# Fitting a nanobody to a fungal Ecp2-domain protein

The site on this Ecp2 effector protein domain-containing protein, from Sordariomycetes, posed a problem of mixed chemistry. Its strands displayed aliphatic and aromatic side chains, while its loops offered serines, prolines and an aspartate. A binder had to cover the greasy surface without stranding the polar groups beside it.

Target sequence: MYFAATIALFLGAASSALALPTPNVSTVAAAAAKVLVKVDLPAPNNWLTASRLYPSNVIAAYNAELAAYDAESWNAHILEKCQGFRDCTSTASYQGTNSGSTGGRYWFGEVYRGGPTTAADYERVPDASLGVTNSQMYTIKA

Starting nanobody: QVQLQESGGGLVQAGGSLRLSCAASGNSEYIKNMGWYRQAPGKEREFVAAIDKDGNAYYADSVKGRFTISRDNAKNTVYLQMNSLKPEDTAVYYCASYLPLYWGQGTQVTVSS

Predicted starting complex, target first:
Amino acid sequence: MYFAATIALFLGAASSALALPTPNVSTVAAAAAKVLVKVDLPAPNNWLTASRLYPSNVIAAYNAELAAYDAESWNAHILEKCQGFRDCTSTASYQGTNSGSTGGRYWFGEVYRGGPTTAADYERVPDASLGVTNSQMYTIKA
Amino acid sequence: QVQLQESGGGLVQAGGSLRLSCAASGNSEYIKNMGWYRQAPGKEREFVAAIDKDGNAYYADSVKGRFTISRDNAKNTVYLQMNSLKPEDTAVYYCASYLPLYWGQGTQVTVSS
């Protein structure tokens, strides 16, 4: 029987628990999880990262088929990816059209270094052919 | 609205070199920032290198000093010169344009020890 042991004793800032083979809770010195907060951007949610973030500060990028996620679960996935990089300070998640080879619509996401972001680090992409929708941007607090 | 075609992948021994190319065509507003990402089996896609519209190059720490990105604006083509290749550089390499919103189909690079 698989137990997802989600209970862990956290020291300091918020952290995440990993599934363990046993439910035996012990105190382990763990790296504190980053606290990311949503960047307040006006609707519509057709935002991408601007030049301070891309390409100079990108760490990694991800994509997925639309059927595999919804906007909330995709954003959560990208936030989890940020936890896996020491230098990660902000995230972007959105839907878009990949017209470069396969066509079709996908979830896209990136994780960035470079410190906290503000609304000034993002720009609108209203071009319908790119189909940028459901943008969610998160940042560490300044 | 943007077409990306990667080429130049292959099998090479550790310590060897390869040069990847990516030809881009379509809306010029969306091909000003070009880059390379890679994905090893069972891993997430990761940033390798990028070159912006002004020609400034940016590199992941793992490739700095070994890889060089360049562009030929007359041909709308970017190149990734990969030197001193290591087995951990084995991956599918994807050309990307205008953030990672536009991805090509990828070209396989395999580095044997």

All structures and binding outcomes here were predictions from a modelled interface, not measurements. Numbering runs sequentially along each chain and follows no antibody scheme. Each round applied script-chosen mutations to the best design so far, called the reference.

## CDR3 and the surfaces around target Leu48 and Pro55

Round 1 changed the nanobody's lysine 53 to serine and tyrosine 98 to phenylalanine, and the pair was predicted to be harmless, leaving the reference unchanged. Position 53 made no lasting contact either way. In CDR3, Tyr98 had rested on target Leu48, and Phe98 lay against Leu48, Val125 and Leu130, suggesting that the hydroxyl was dispensable.

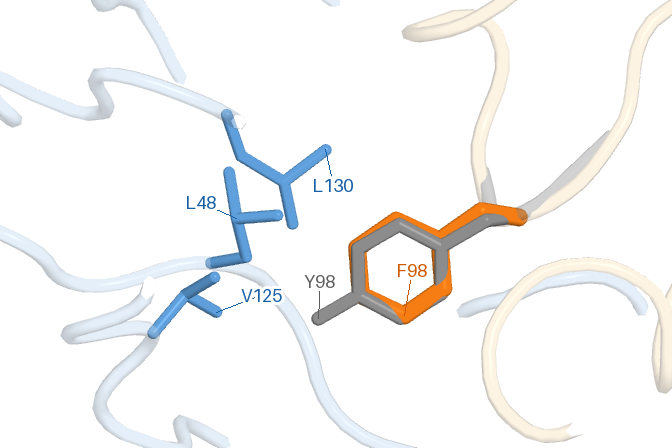
Tyrosine 98 to phenylalanine, with the old side chain gray, the new one orange, and target Leu48, Val125 and Leu130 blue. Each close-up shows one of several predicted models, with close polar atoms joined by dashes; a bond that most other predictions lack is treated as absent in the text.

With alanine 50 to serine and tyrosine 98 to alanine, the round 2 design was predicted to bind far more weakly. Ser50 in CDR2 still met target Pro55, but Ala98 left target Leu48 and only grazed Tyr54. The binder's Asn33, Phe47 and Tyr58 also lost contacts, so removing the ring may have unsettled the wider interface.

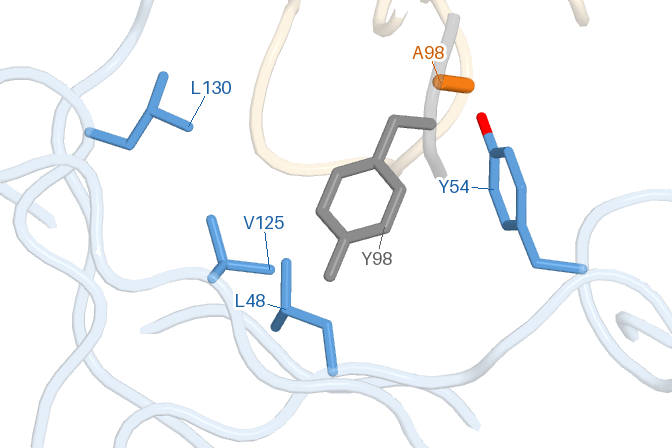
Tyrosine 98 to alanine, beside target Leu48, Tyr54, Val125 and Leu130.

Round 3 combined asparagine 33 to leucine, aspartate 52 to threonine and tyrosine 98 to histidine, and was computed to be strongly unfavorable. The original residues had touched target Tyr54, Pro55 and Leu48, respectively. The variant could not be placed reliably, which left the cause unresolved.

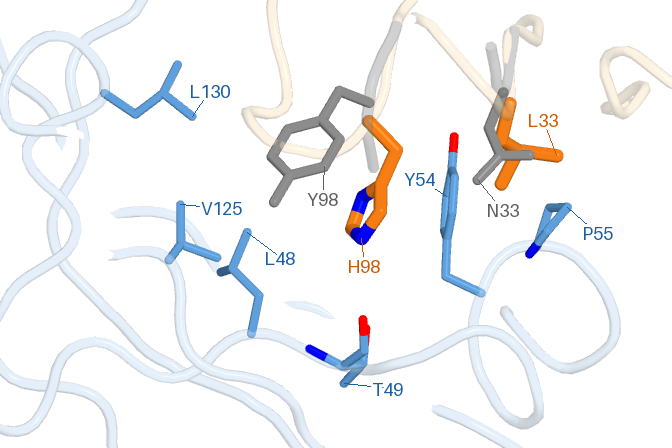
Tyrosine 98 to histidine and asparagine 33 to leucine, laid onto the earlier design's pose near target Leu48, Tyr54, Pro55 and Leu130.

## The strand face around target Phe108

In round 4, tyrosine 30 to arginine and leucine 101 to methionine made the modelled interaction weaker. Arg30 in CDR1 formed a salt bridge with target Asp127, where the tyrosine had had no steady partner. Met101 kept the leucine's contact with target Tyr94 and added Phe108. These apparent gains did not explain the outcome.

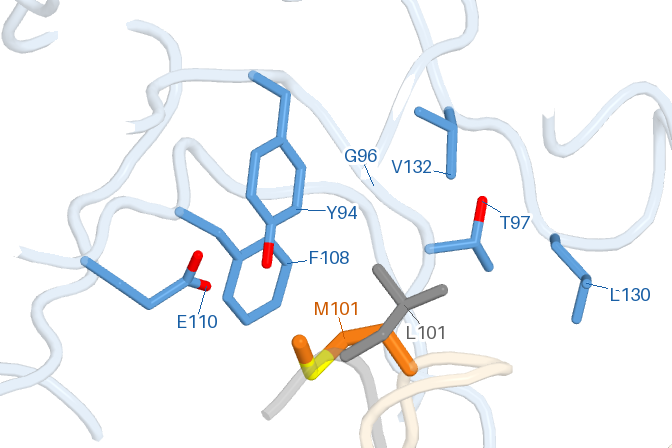
Leucine 101 to methionine, near target Tyr94, Gly96 and Phe108.

Round 5 brought aspartate 52 to serine, aspartate 54 to glycine and proline 100 to alanine, and the design was predicted to bind more tightly. Ser52 gave up the aspartate's contact with target Pro55, binder position 54 stayed clear of the interface, and Ala100 brushed target Phe108, which the proline had not engaged. Shedding negative charge from CDR2 or freeing the CDR3 backbone might have helped, though neither was isolated. All three mutations entered the reference.

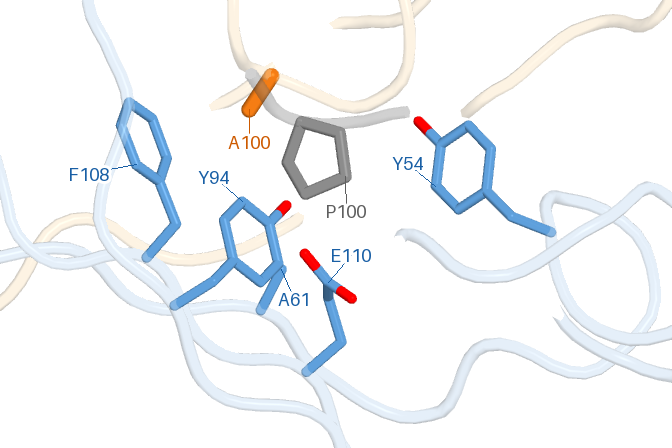
Proline 100 to alanine, near target Tyr94, Phe108 and Glu110.

For round 6, tyrosine 98 to threonine with alanine 100 to tyrosine, the predicted effect was negative. Tyr100 reached target Ala61 and Phe108, and new backbone hydrogen bonds appeared elsewhere. Thr98, however, lost the tyrosine's hold on target Leu48, Val125 and Leu130, and a ring two positions along apparently could not compensate.

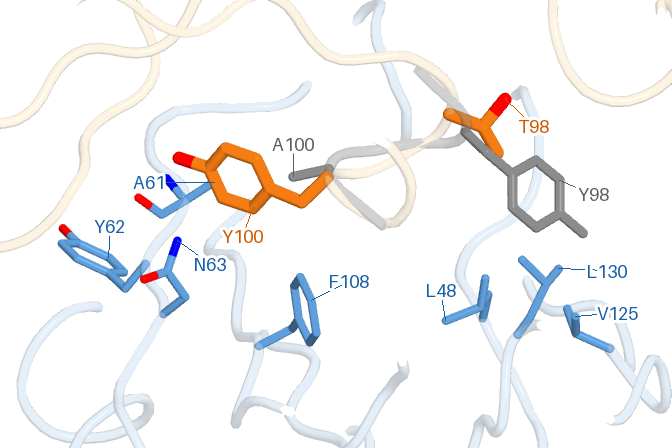
Alanine 100 to tyrosine and tyrosine 98 to threonine, with target Leu48, Ala61, Phe108 and Leu130.

## The patch between target Leu48 and Leu130

Serine 52 to glycine and tyrosine 98 to alanine, in round 7, were predicted to be very harmful. Position 52 had no steady contact before or after. Ala98 left target Leu48, Val125 and Leu130, and the binder's Trp103 came away from target Tyr106 and Phe108. As in round 2, losing the ring seemed the likelier cause.

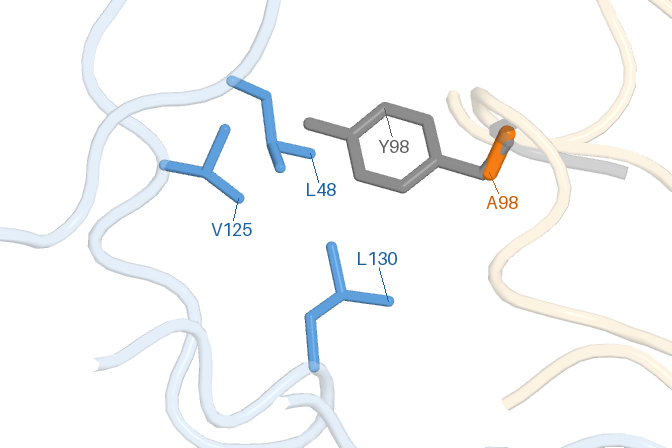
Tyrosine 98 to alanine, facing target Leu48, Val125 and Leu130.

Round 8 paired alanine 50 to lysine with tyrosine 98 to valine, and the modelled interaction became much weaker. No trustworthy pose emerged. A long, charged lysine may have crowded target Pro55, where alanine had fitted, and valine was probably too short to span the tyrosine's patch.

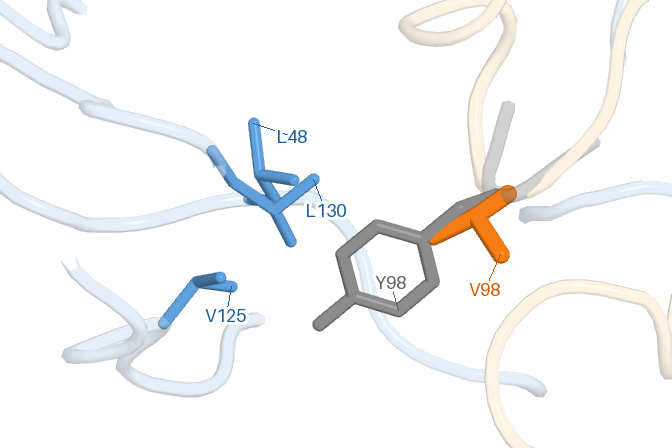
Tyrosine 98 to valine, with target Leu48, Val125 and Leu130.

In round 9, tyrosine 30 to isoleucine and leucine 101 to arginine were computed to be highly unfavorable. In the reference, Tyr30 hydrogen-bonded to target Asp127 and leaned on Leu130, while Leu101 sat against target Gly96, Phe108 and Leu130. The variant's placement was uncertain, but burying a charge in the leucine's nonpolar seat would plausibly be costly, as would losing the hydrogen bond.

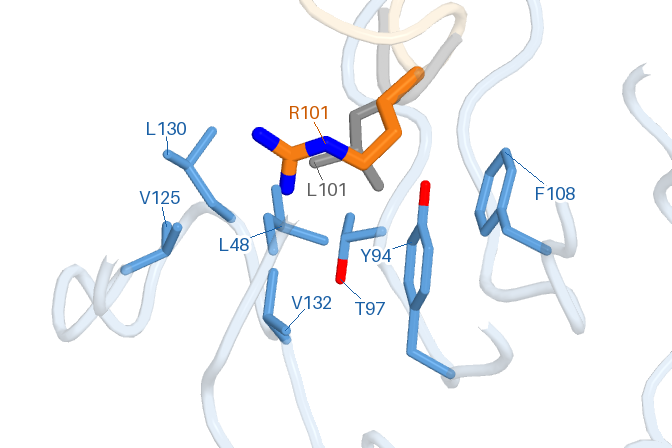
Leucine 101 to arginine, among target Leu48, Tyr94, Phe108 and Leu130.

Round 10 changed tyrosine 98 to aspartate and tyrosine 102 to arginine, giving a design predicted to bind more weakly. Tyr102 had lain along target Ser99, Gly100 and Leu130. The arginine kept much of that packing, adding a hydrogen bond to Ser99 and a salt bridge to Asp127. Asp98 abandoned the hydrophobic patch and barely reached target Tyr54, which probably outweighed those polar gains.

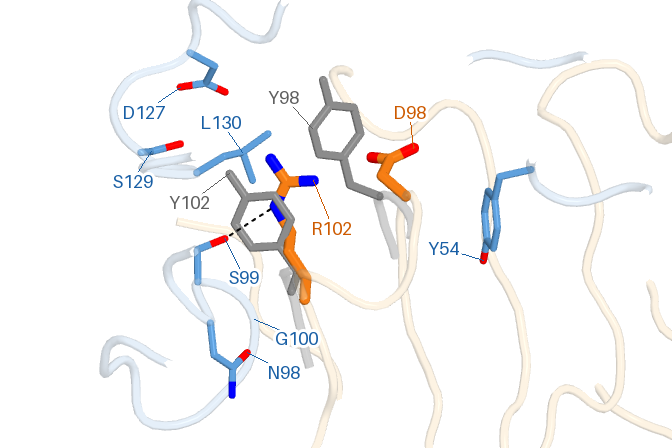
Tyrosine 102 to arginine and tyrosine 98 to aspartate, with target Tyr54, Ser99, Asp127 and Leu130.

## The target's Pro55 loop and neighbouring strands

The predicted effect of round 11, asparagine 33 to arginine with tyrosine 58 to leucine, was strongly negative. Both original residues had touched target Pro55, and the tyrosine also covered Ser56. Without a dependable model of the variant, crowding by arginine and loss of the ring against proline both remained possible explanations.

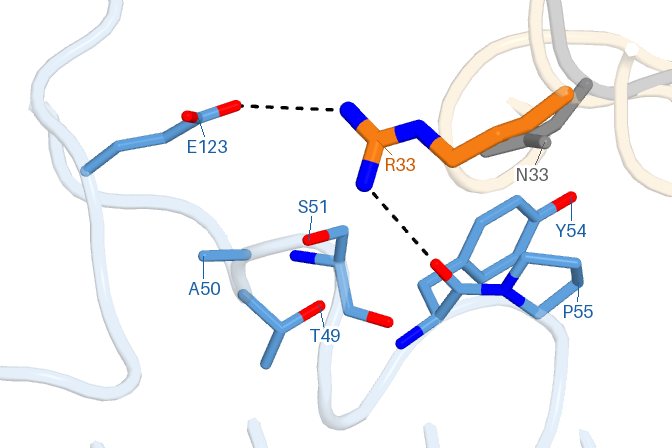
Asparagine 33 to arginine, near target Tyr54, Pro55 and Glu123.

Round 12 introduced serine 52 to leucine and alanine 100 to threonine, which were predicted to be harmful. Leu52 reached target Pro55, as serine had not, and Thr100 exchanged a glancing contact with target Phe108 for a hydrogen bond to Glu110. The contacts alone did not account for this, although stripping water from a carboxylate can cost more than a hydrogen bond repays.

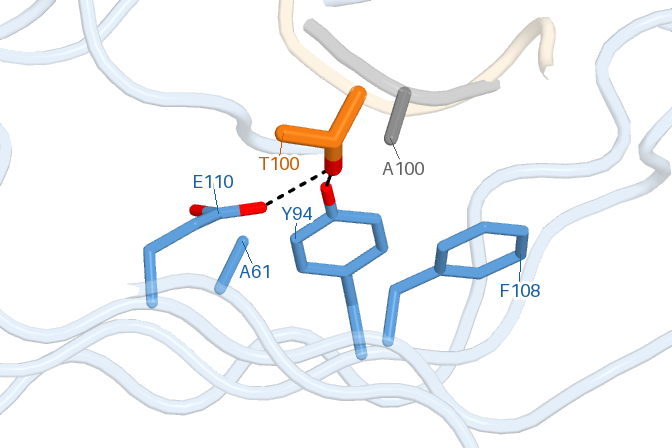
Alanine 100 to threonine, with target Ala61, Tyr94, Phe108 and Glu110.

Asparagine 33 to aspartate and alanine 57 to glycine, in round 13, were computed to be favorable, and both joined the reference. Asp33 rested on target Pro55 just as asparagine had, and position 57 stayed off the target. The contacts gave no clear reason for the gain.

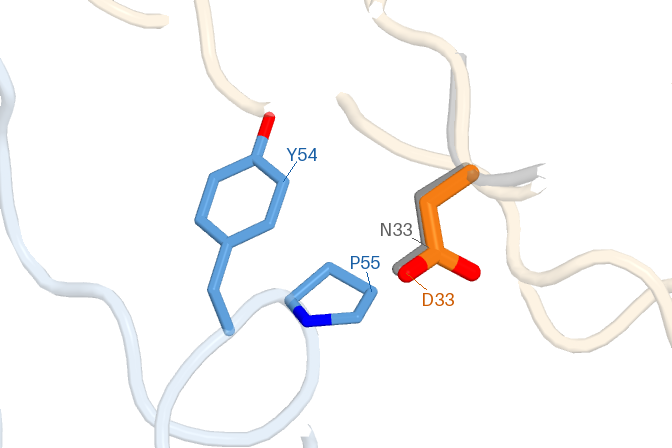
Asparagine 33 to aspartate, beside target Tyr54 and Pro55.

In round 14, serine 52 to methionine and alanine 100 to valine weakened the modelled interaction. Met52 pressed on target Pro55, which serine had only skimmed, and Val100 kept alanine's contact with target Phe108. Yet the binder's Asp33, Leu99 and Leu101 lost contact with target Pro55, Leu48 and Gly96, respectively, as though the added bulk had propped the surfaces apart.

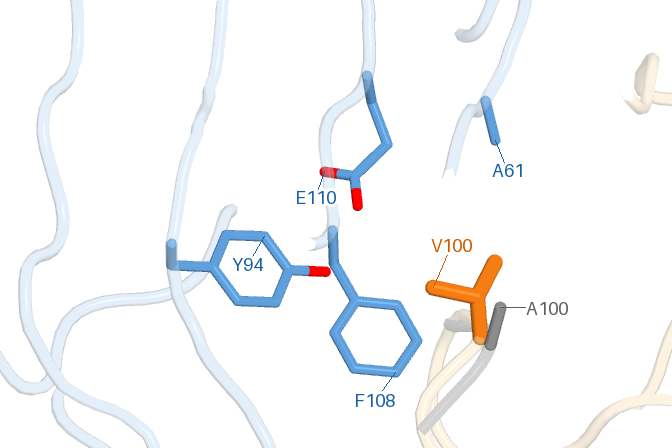
Alanine 100 to valine, with target Ala61, Tyr94, Phe108 and Glu110.

## CDR3 across target Gly96 and Leu48

Round 15 changed leucine 101 to alanine and tyrosine 102 to leucine, and the design was predicted to bind much more weakly. Ala101 touched target Tyr94 instead of Gly96 and Phe108. Leu102 met target Asn98 and Ser99 but lost Gly100 and Leu130. The binder's flanking Ala100 and Trp103 also lost packing, suggesting that the smaller side chains seated the loop less well.

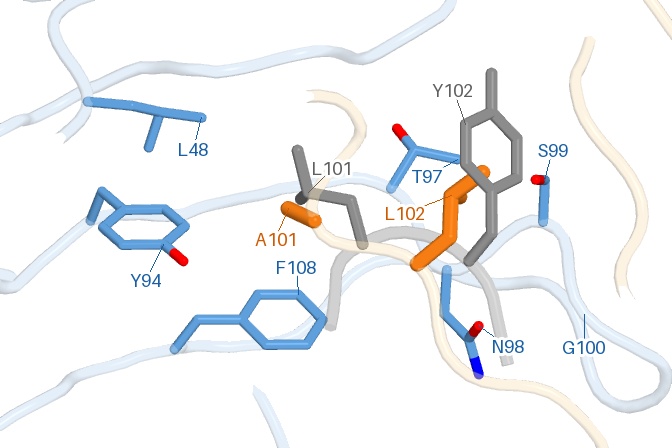
Leucine 101 to alanine and tyrosine 102 to leucine, with target Tyr94, Asn98, Ser99, Gly100 and Phe108.

With isoleucine 31 to leucine and tyrosine 98 to phenylalanine in round 16, the modelled interaction grew stronger, and this design became the reference. Neither side chain at 31 engaged the target. Phe98 retained target Leu48 and Leu130 and traded Val125 for Pro126. Binder Tyr30 and Leu101 gained packing on target Pro126 and Leu48, respectively, although some polar contacts disappeared. Because Phe98 had been part of a neutral pair in round 1, the gain may have depended on Leu31 or on the intervening mutations.

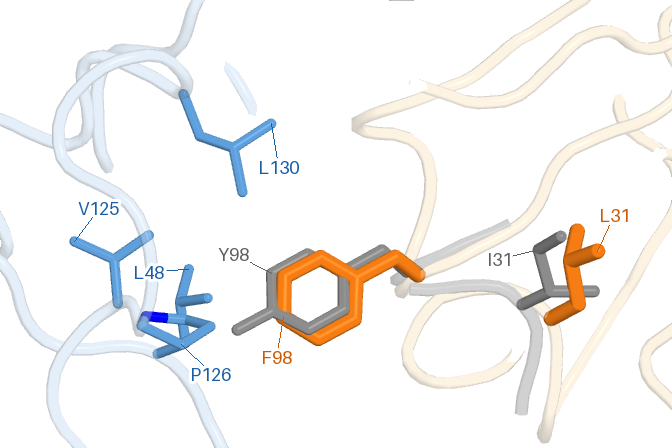
Tyrosine 98 to phenylalanine and isoleucine 31 to leucine, with target Leu48, Val125, Pro126 and Leu130.

Round 17, tyrosine 58 to leucine with leucine 101 to tyrosine, was computed to be strongly unfavorable. Binder Tyr58 had covered target Pro55 and Ser56, while Leu101 had nestled against target Leu48, Gly96 and Phe108 and made a backbone hydrogen bond to Ser99. The variant had no reliable pose. Tyrosine may have overfilled the leucine's space, but Leu58, shared with round 11, was equally suspect.

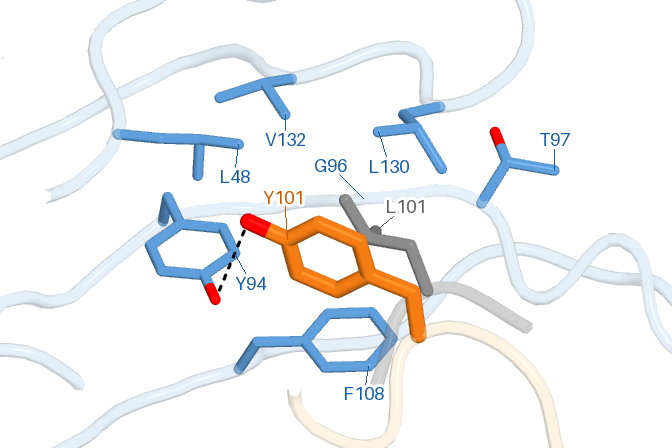
Leucine 101 to tyrosine, among target Leu48, Gly96 and Phe108.

## The whole interface

The best design came from round 16 and was predicted to bind far more tightly than the starting nanobody. It carried Leu31, Asp33, Ser52, Gly54, Gly57, Phe98 and Ala100.

Final sequence: QVQLQESGGGLVQAGGSLRLSCAASGNSEYLKDMGWYRQAPGKEREFVAAISKGGNGYYADSVKGRFTISRDNAKNTVYLQMNSLKPEDTAVYYCASFLALYWGQGTQVTVSS

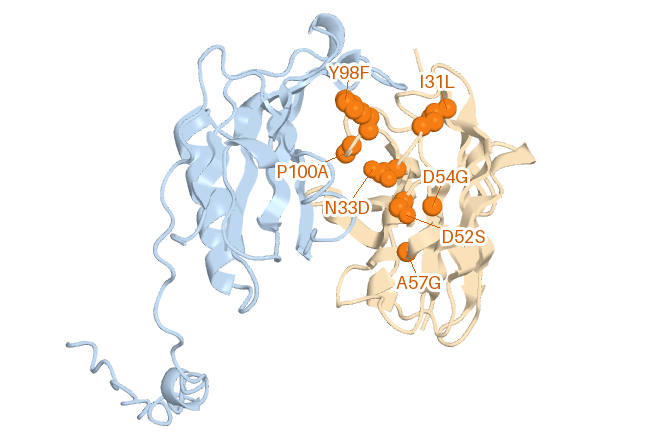
The final complex, with the target pale blue, the binder pale orange, and side chains that differ from the start as orange spheres.

The predictions favored a hydrophobic CDR3. Position 98 did best with a phenylalanine or tyrosine ring over target Leu48 and Leu130, position 100 with a small alanine against target Phe108, and position 101 with leucine among target Leu48, Gly96 and Phe108. Binder Leu99 and Tyr102 extended that cover. The framework contributed too, although it was never mutated: Tyr37 and Phe47 met target Ala61, Arg45 and Phe47 made backbone hydrogen bonds to that strand, and Trp103 lay on target Asn98, Tyr106 and Phe108.

Around target Pro55, the favored binder kept Tyr58, with compact residues at 33, 50 and 52. The predictions argued against small or polar replacements at 98, extra bulk at 52 and 100, and replacing Tyr58 or Leu101, though each of these lessons was inferred from mutations made in combination. New salt bridges and hydrogen bonds did not by themselves improve predicted binding, so the models favored preserving the nonpolar fit first.